The target is an N-acetyltransferase domain-containing protein. Its binding site combines a largely nonpolar patch on two helices with neighboring strands and loops that offer backbone groups, polar side chains and an aspartate.

Target sequence: MEIRNLLPGEVEAARQLLIDNGWNNRVGSAERFARLVANSQHVVVAVDKGEIVGFARALCDDVSDGFLSMVVVAPSHRRQGIGRALVRQVMGNDPDITWVLRAARSSEAAFFGQLGFTPSMVAMERRRP

The starting design is a helical minibinder of 84 residues: SPKPSKAEVELMVIAGVRQIRRIVRLARRRAGGRPLKPKQRRAAKKEAYAVLNAADAFVKKSGVKLSPKVRRELEAARQLIENT

Predicted structure:
């Protein structure tokens, strides 16, 4: 098992993992997803025996703020600490960066809570139409 | 589809170039503006070359001829690694 940056030839495999795990509406076409990856500052995968089994990405200026999203682990590989490893790799160790995410489900909130995230009293969201 | 378009291939190459720049930038930042220690330099170059080599292999496998601009970006990324 390896946690590392996504490589250029792996984008379609990552796209398929996301589609299969609830991110179809956000991922879109191959070109749209390639553009998403190209504009994401952190794109990390979990690889087991040559197969992508986990994904996470972030928008981040590497100075002040990061937005973590699309954290996915293949069902066959869940509850093995892979999600935690992906998130830790994406965020790194810079104490000057504030990280924000959306946790739509209580299970997601519990997972991210164990990583030190707390509900924000000041974050606001403007949804697309 | 296993056959990416030219636009997809070029976006993936650009993603790789940006990854390479980020790898080097973050390594230099950890060094605080001082020259990288040999171990730090080797680790950063290994990681960056992994991305570069993967991009080169992907382009070759795709059969896509990169536009001059994207080709120059990829070569600039190679030079950045070599000069690190």

All structures and binding effects here are predicted by computation, and none is measured. Each mutant is made from, and compared with, the incumbent, meaning the best design so far. Residues belong to the binder unless marked as the target's.

## L11Y/R18W

L11 rests against target A34 and R35, and R18 hydrogen-bonds to the backbone of target A38. The pair seems to hurt predicted binding badly. Y11 adds target E31 and A38, but W18 loses the hydrogen bond, and contacts with target D62 and N5 lapse. The bulky rings may shift the binder.

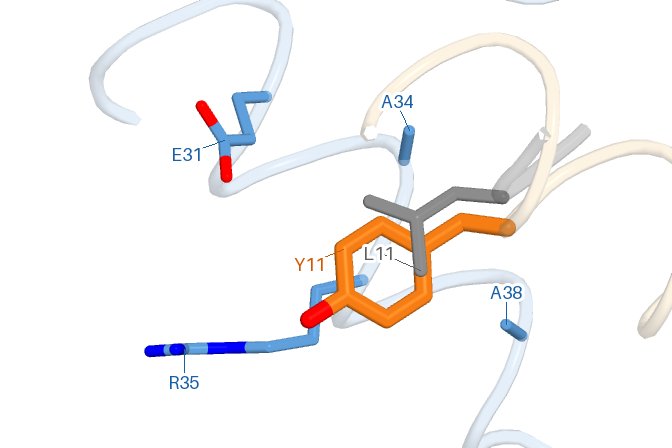
L11Y beside target E31, A34, R35 and A38, with the old side chain gray, the new one orange and target residues blue. Dashes in these pictures mark polar contacts in a single prediction; the discussion ignores those that don't recur across predictions.

## E8V

E8 lies against target A30 and E31. With E8V, the binder is predicted to hold the target more firmly, and this mutant becomes the incumbent. V8 keeps both neighbors, and A7 now meets target E31. A compact nonpolar group probably suits this spot better than an acid beside another acid.

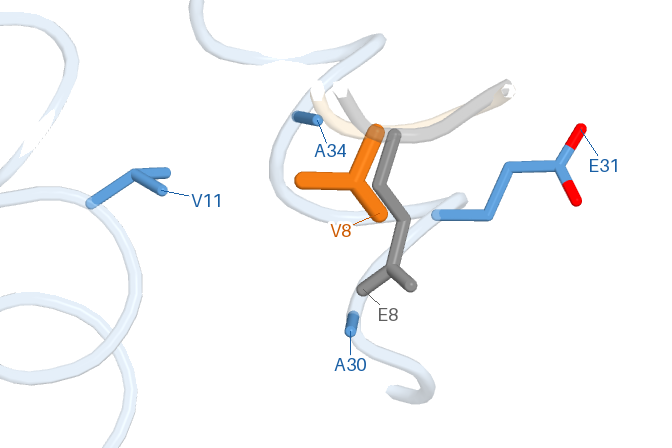
E8V with target V11, A30, E31 and A34.

## L11F/F58Y

L11 touches target A34 and R35, while F58 covers target P8 and G9. The expected effect is that binding gets neither stronger nor weaker. F11 adds target E31 and A38, and Y58 keeps the old contacts. Losses elsewhere, including R22's hydrogen bond to target Q41, may offset the extra packing.

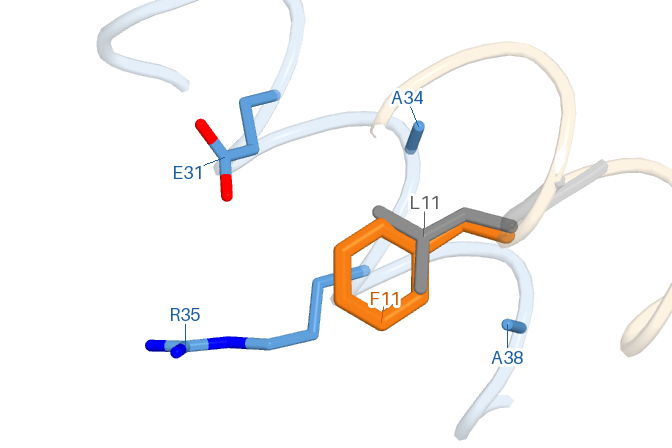
L11F with target E31, A34, R35 and A38.

## L11I

L11 sits against target A34 and R35. The replacement seems binding-neutral in the model. I11 meets the same residues, so the two similarly sized aliphatic side chains appear interchangeable here.

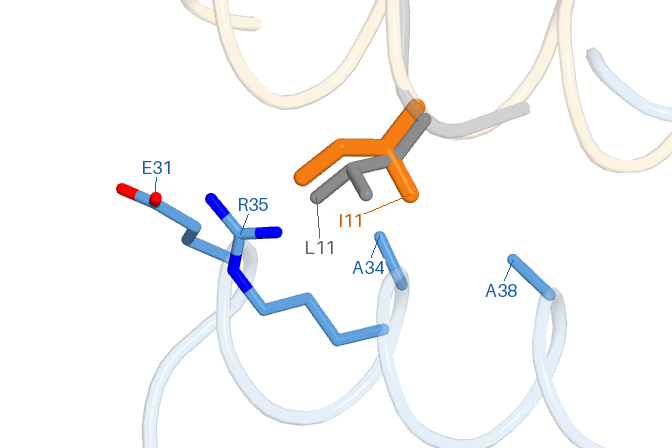
L11I near target E31, A34, R35 and A38.

## V8L

V8 contacts target A30 and E31. With V8L, the binder is predicted to hold less firmly. L8 retains only target A30, and A7 also leaves target E31. The longer side chain may keep this end of the helix from settling close.

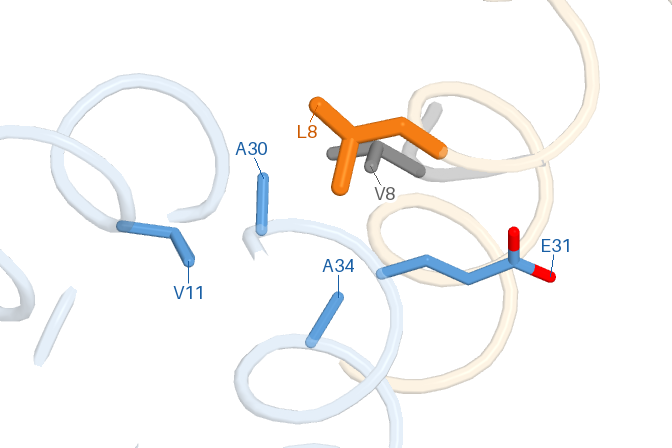
V8L with target V11, A30, E31 and A34.

## A55F/F58S

A55 only grazes target P8, and F58 lies over target P8 and G9. The computed effect is weaker binding. F55 reaches target L7 and P8, while S58 touches target P8 and hydrogen-bonds to the backbone of target G9. These gains may not repay the loss of the ring at 58, though F55 could also be responsible.

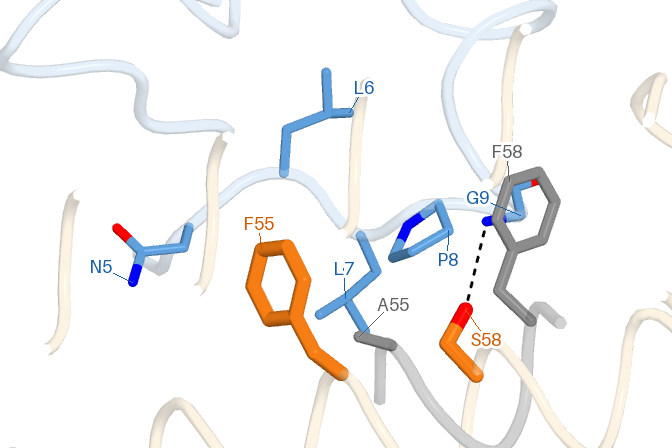
A55F/F58S with target N5, L6, L7, P8 and G9.

## V8K

V8 nestles against target A30 and E31. Lysine seems to hurt predicted binding severely. K8 forms a salt bridge with target E12 but leaves target E31, as does A7, and M12 loses target P8. The ion pair apparently cannot make up for disturbed packing.

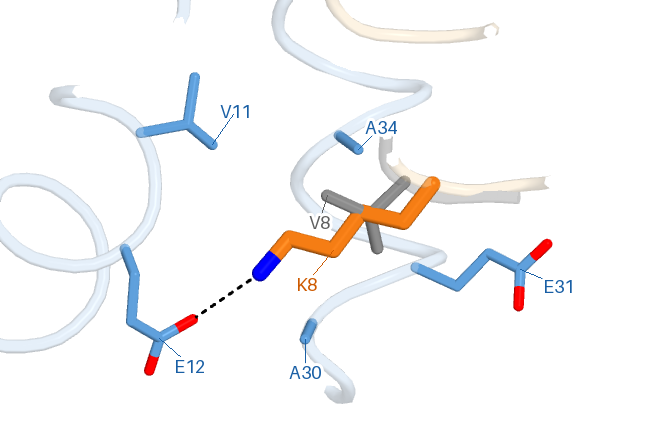
V8K with target V11, E12, A30, E31 and A34.

## R29A

R29 hydrogen-bonds to the backbone of target D62. With R29A, the modelled hold is about as firm. A29 makes no lasting contact, while E47 gains a hydrogen bond to target N5. The arginine's bond may be worth little, or the gain may compensate.

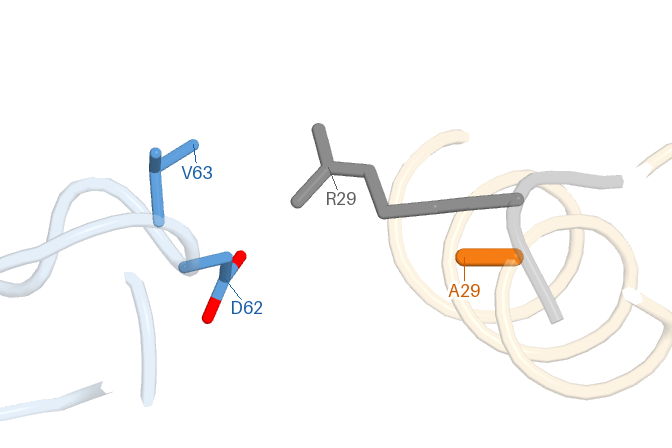
R29A near target D62 and V63.

## A15S

A15 touches target A38. The expected effect is essentially unchanged binding. S15 keeps that contact, and its hydroxyl finds no target partner, so it probably acts as just another small residue.

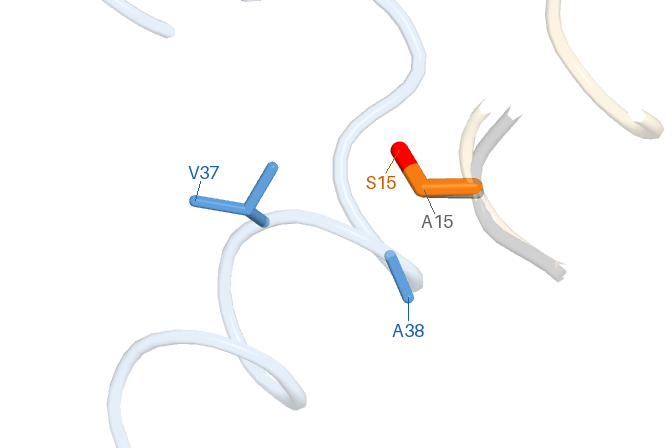
A15S beside target V37 and A38.

## A15I/F58Q

A15 meets target A38, and F58 covers target P8 and G9. The pair looks binding-neutral in the prediction. I15 adds target V37, and R18 and Q19 gain hydrogen bonds. However, Q58 loses target P8, and M12 leaves target V11, A34 and V37. Gains and losses plausibly cancel.

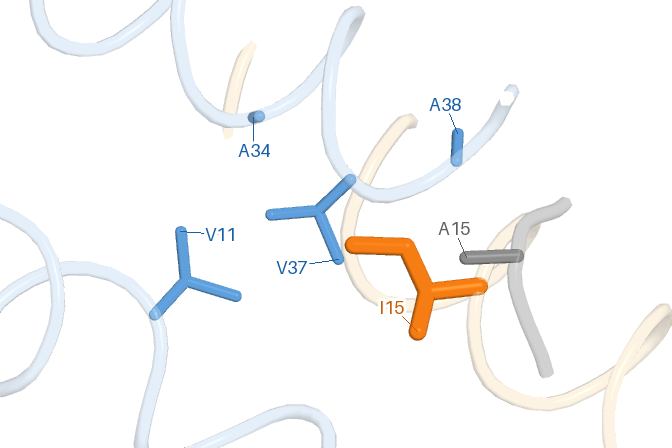
A15I with target V11, A34, V37 and A38.

## R18K

R18 donates a hydrogen bond to the backbone of target A38. With R18K, the binder is predicted to hold about as firmly. K18 makes the same bond, suggesting that either long, positively charged donor serves.

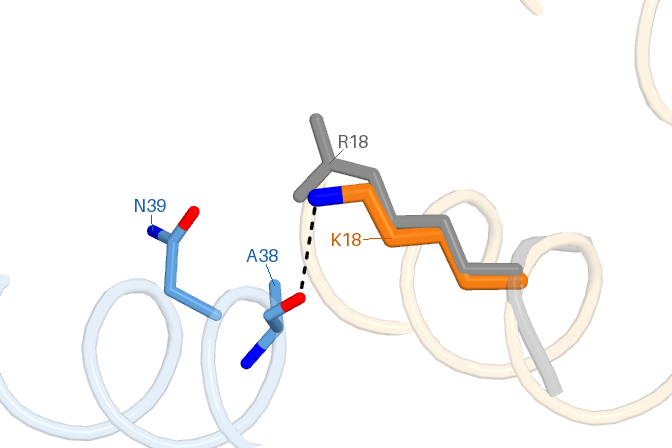
R18K beside target A38 and N39.

## R22E/L26F

R22 hydrogen-bonds to target Q41 and H42 and forms a salt bridge with target D62, which L26 also touches. The predicted effect is weaker binding. E22 puts a negative charge near target D62, F26 makes no stable contact, and R25 and R29 lose their links to that aspartate. Charge repulsion is a likely contributor, although neither replacement is tested alone.

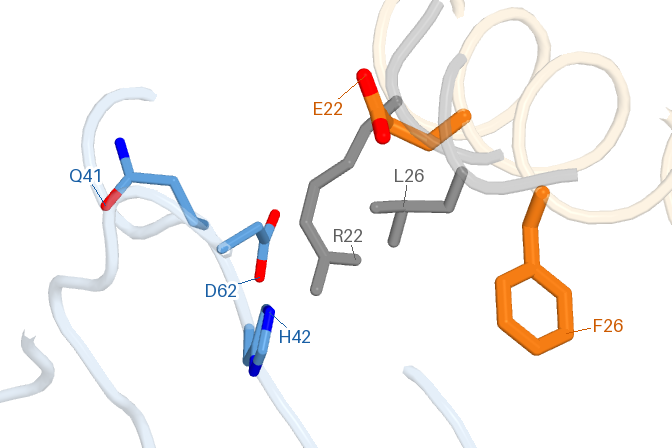
R22E/L26F with target Q41, H42 and D62.

## V8I/L26I

V8 touches target A30 and E31, and L26 leans on target D62. The pair seems to hurt modelled binding. I8 adds target A34, but A7 loses target E31, and I26 only brushes the aspartate. Extra bulk at 8, poorer reach at 26, or both could explain the decline.

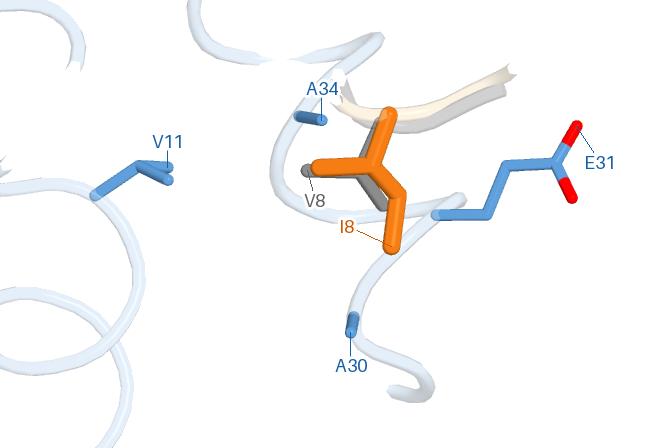
V8I with target V11, A30, E31 and A34.

## L11H/A15V

L11 contacts target A34 and R35, and A15 contacts target A38. With both replaced, the predicted hold is less firm. H11 adds target A38 and V15 adds target V37, yet M12 leaves target A34 and R22 leaves target Q41. Histidine may be too polar here, or the pair may displace its neighbors.

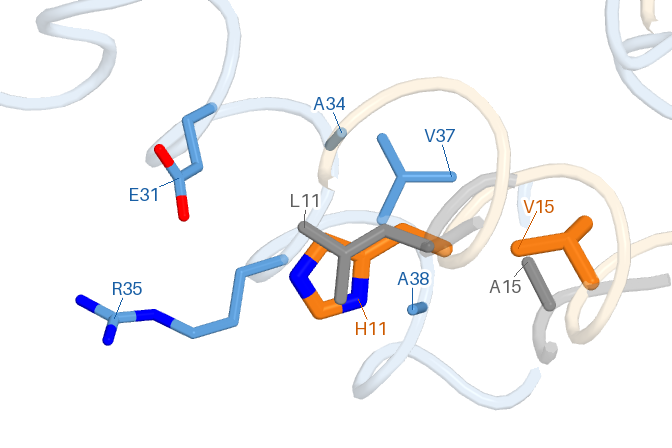
L11H/A15V with target E31, A34, R35, V37 and A38.

## R18V/R25L

R18 bonds to the backbone of target A38, and R25 forms a salt bridge with target D62. Binding is expected to get weaker. Neither new residue keeps a steady contact, and L26 also loses target D62. Shorter nonpolar side chains cannot supply these polar links, which probably explains the combined cost.

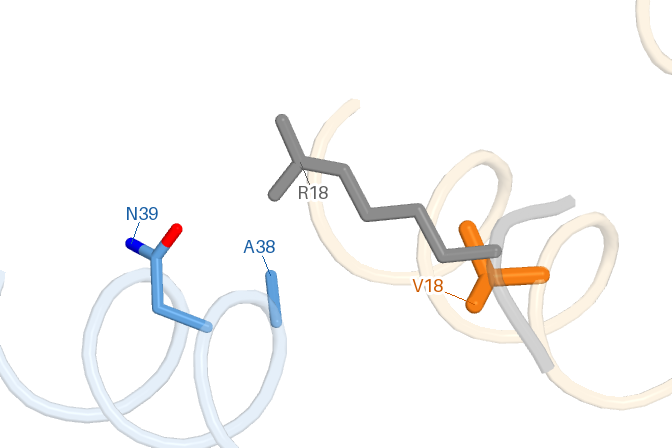
R18V near target A38 and N39.

## L26Y

L26 rests on target D62. The replacement seems neutral for predicted binding. Y26 has no lasting contact and R29 loses its backbone bond, while E47 gains a bond to target N5. The leucine's contact appears dispensable.

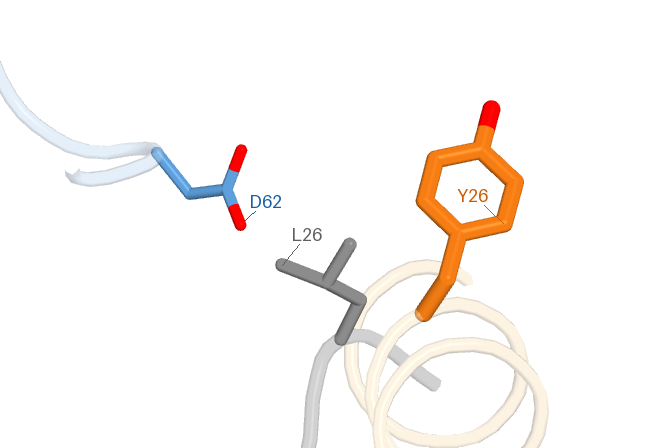
L26Y near target D62.

## A15Y/V51Y

A15 touches only target A38, and V51 has no steady partner on the target. With A15Y/V51Y, the binder is predicted to hold more firmly, and this mutant, which retains E8V, becomes the incumbent.

Y15 lies against target L6, P8, V37, A38 and V43 and hydrogen-bonds to the backbone of target L6. Y51 contacts target N5 and L7, hydrogen-bonding to the former. R18 gains a bond to target N39, and Q19 to the backbone of target S40 and Q41. Tyrosine probably suits this region by covering nonpolar surface while satisfying polar groups, though the pair shares the credit.

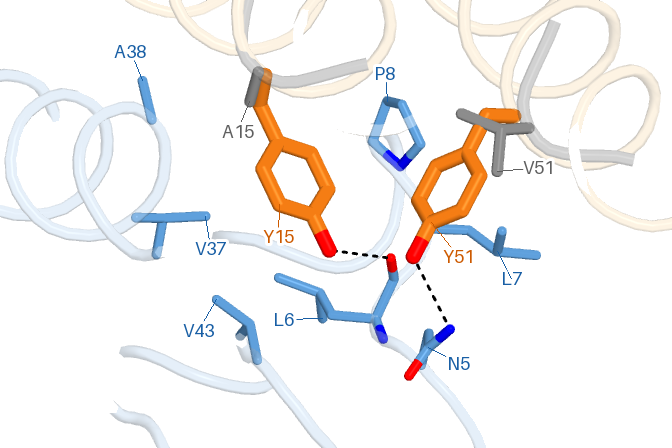
A15Y/V51Y with target N5, L6, L7, P8, V37, A38 and V43.

## Y51Q

Y51 hydrogen-bonds to target N5 and touches target L7. The computed effect is that binding gets neither stronger nor weaker. Q51 bonds instead to the backbone of target L6. The ring thus seems unnecessary when another hydrogen bond is available, though the incumbent keeps Y51.

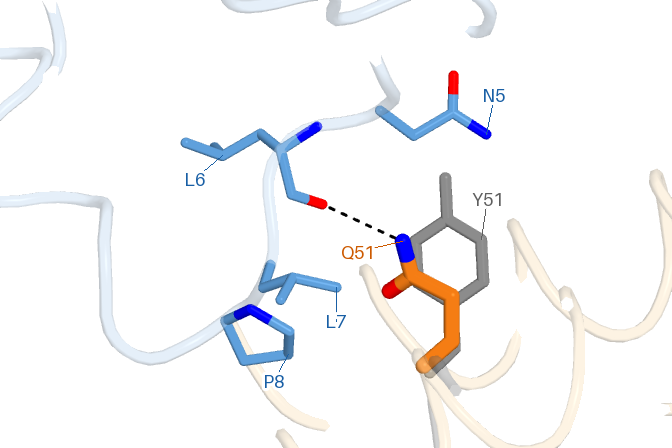
Y51Q with target N5, L6, L7 and P8.

## R29V/E47M

R29 bonds to the backbone of target D62, and E47 to target N5. The pair seems to hurt predicted binding. Neither new side chain engages the target, and R22 loses its packing against target Q41. Since R29A is neutral on an earlier incumbent, the cost may come from E47M, from valine itself, or from losing both bonds together.

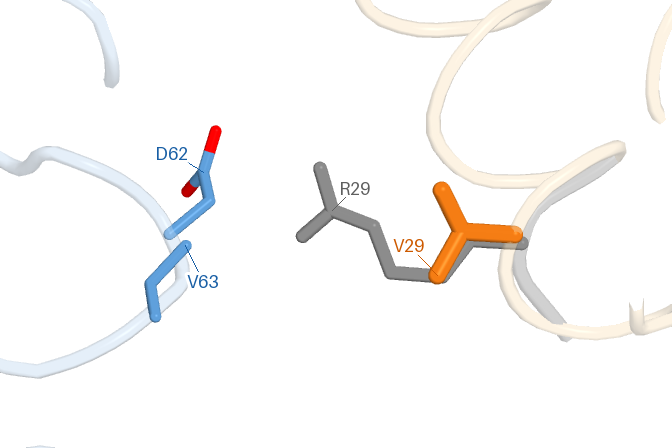
R29V near target D62 and V63.

## The resulting design

The best design overall is E8V/A15Y/V51Y. It is predicted to bind far better than the start, with a confidently modelled interface.

Final sequence: SPKPSKAVVELMVIYGVRQIRRIVRLARRRAGGRPLKPKQRRAAKKEAYAYLNAADAFVKKSGVKLSPKVRRELEAARQLIENT

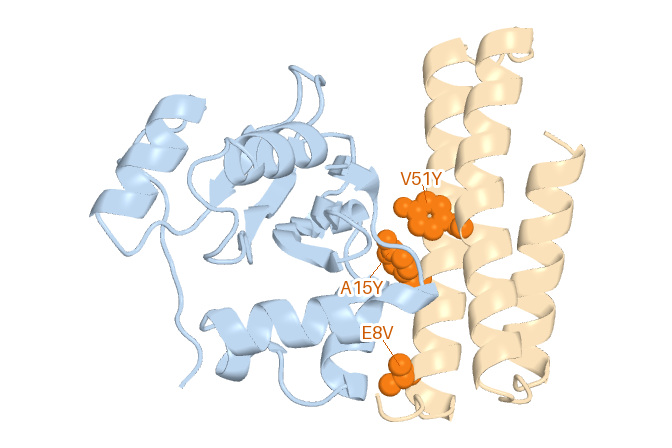
The final complex, with the target pale blue, the binder pale orange and the E8V/A15Y/V51Y side chains as orange spheres.

## What the target wants

The predictions favor a first binder helix that is nonpolar at one end of its contact face and positively charged at the other. Position 8 does best with compact valine against target A30 and E31. Position 11 takes leucine or isoleucine, and M12, never itself replaced, covers the adjoining nonpolar patch. Tyrosine at 15 spans target L6 to A38 and is favored alongside a hydrogen-bonding tyrosine or glutamine at 51, on the second helix. Further along, the models favor arginine or lysine at 18, and keeping R22 and R25 near target D62. An aromatic at 58 is a reasonable default, while 26 and 29 each tolerate the single replacement tried.

The predictions argue against long or charged residues at 8. Paired replacements also caution against an acid at 22, large rings at both 11 and 18, and nonpolar swaps that remove several polar links at once. Added contacts alone are a poor guide, because they often come with losses elsewhere.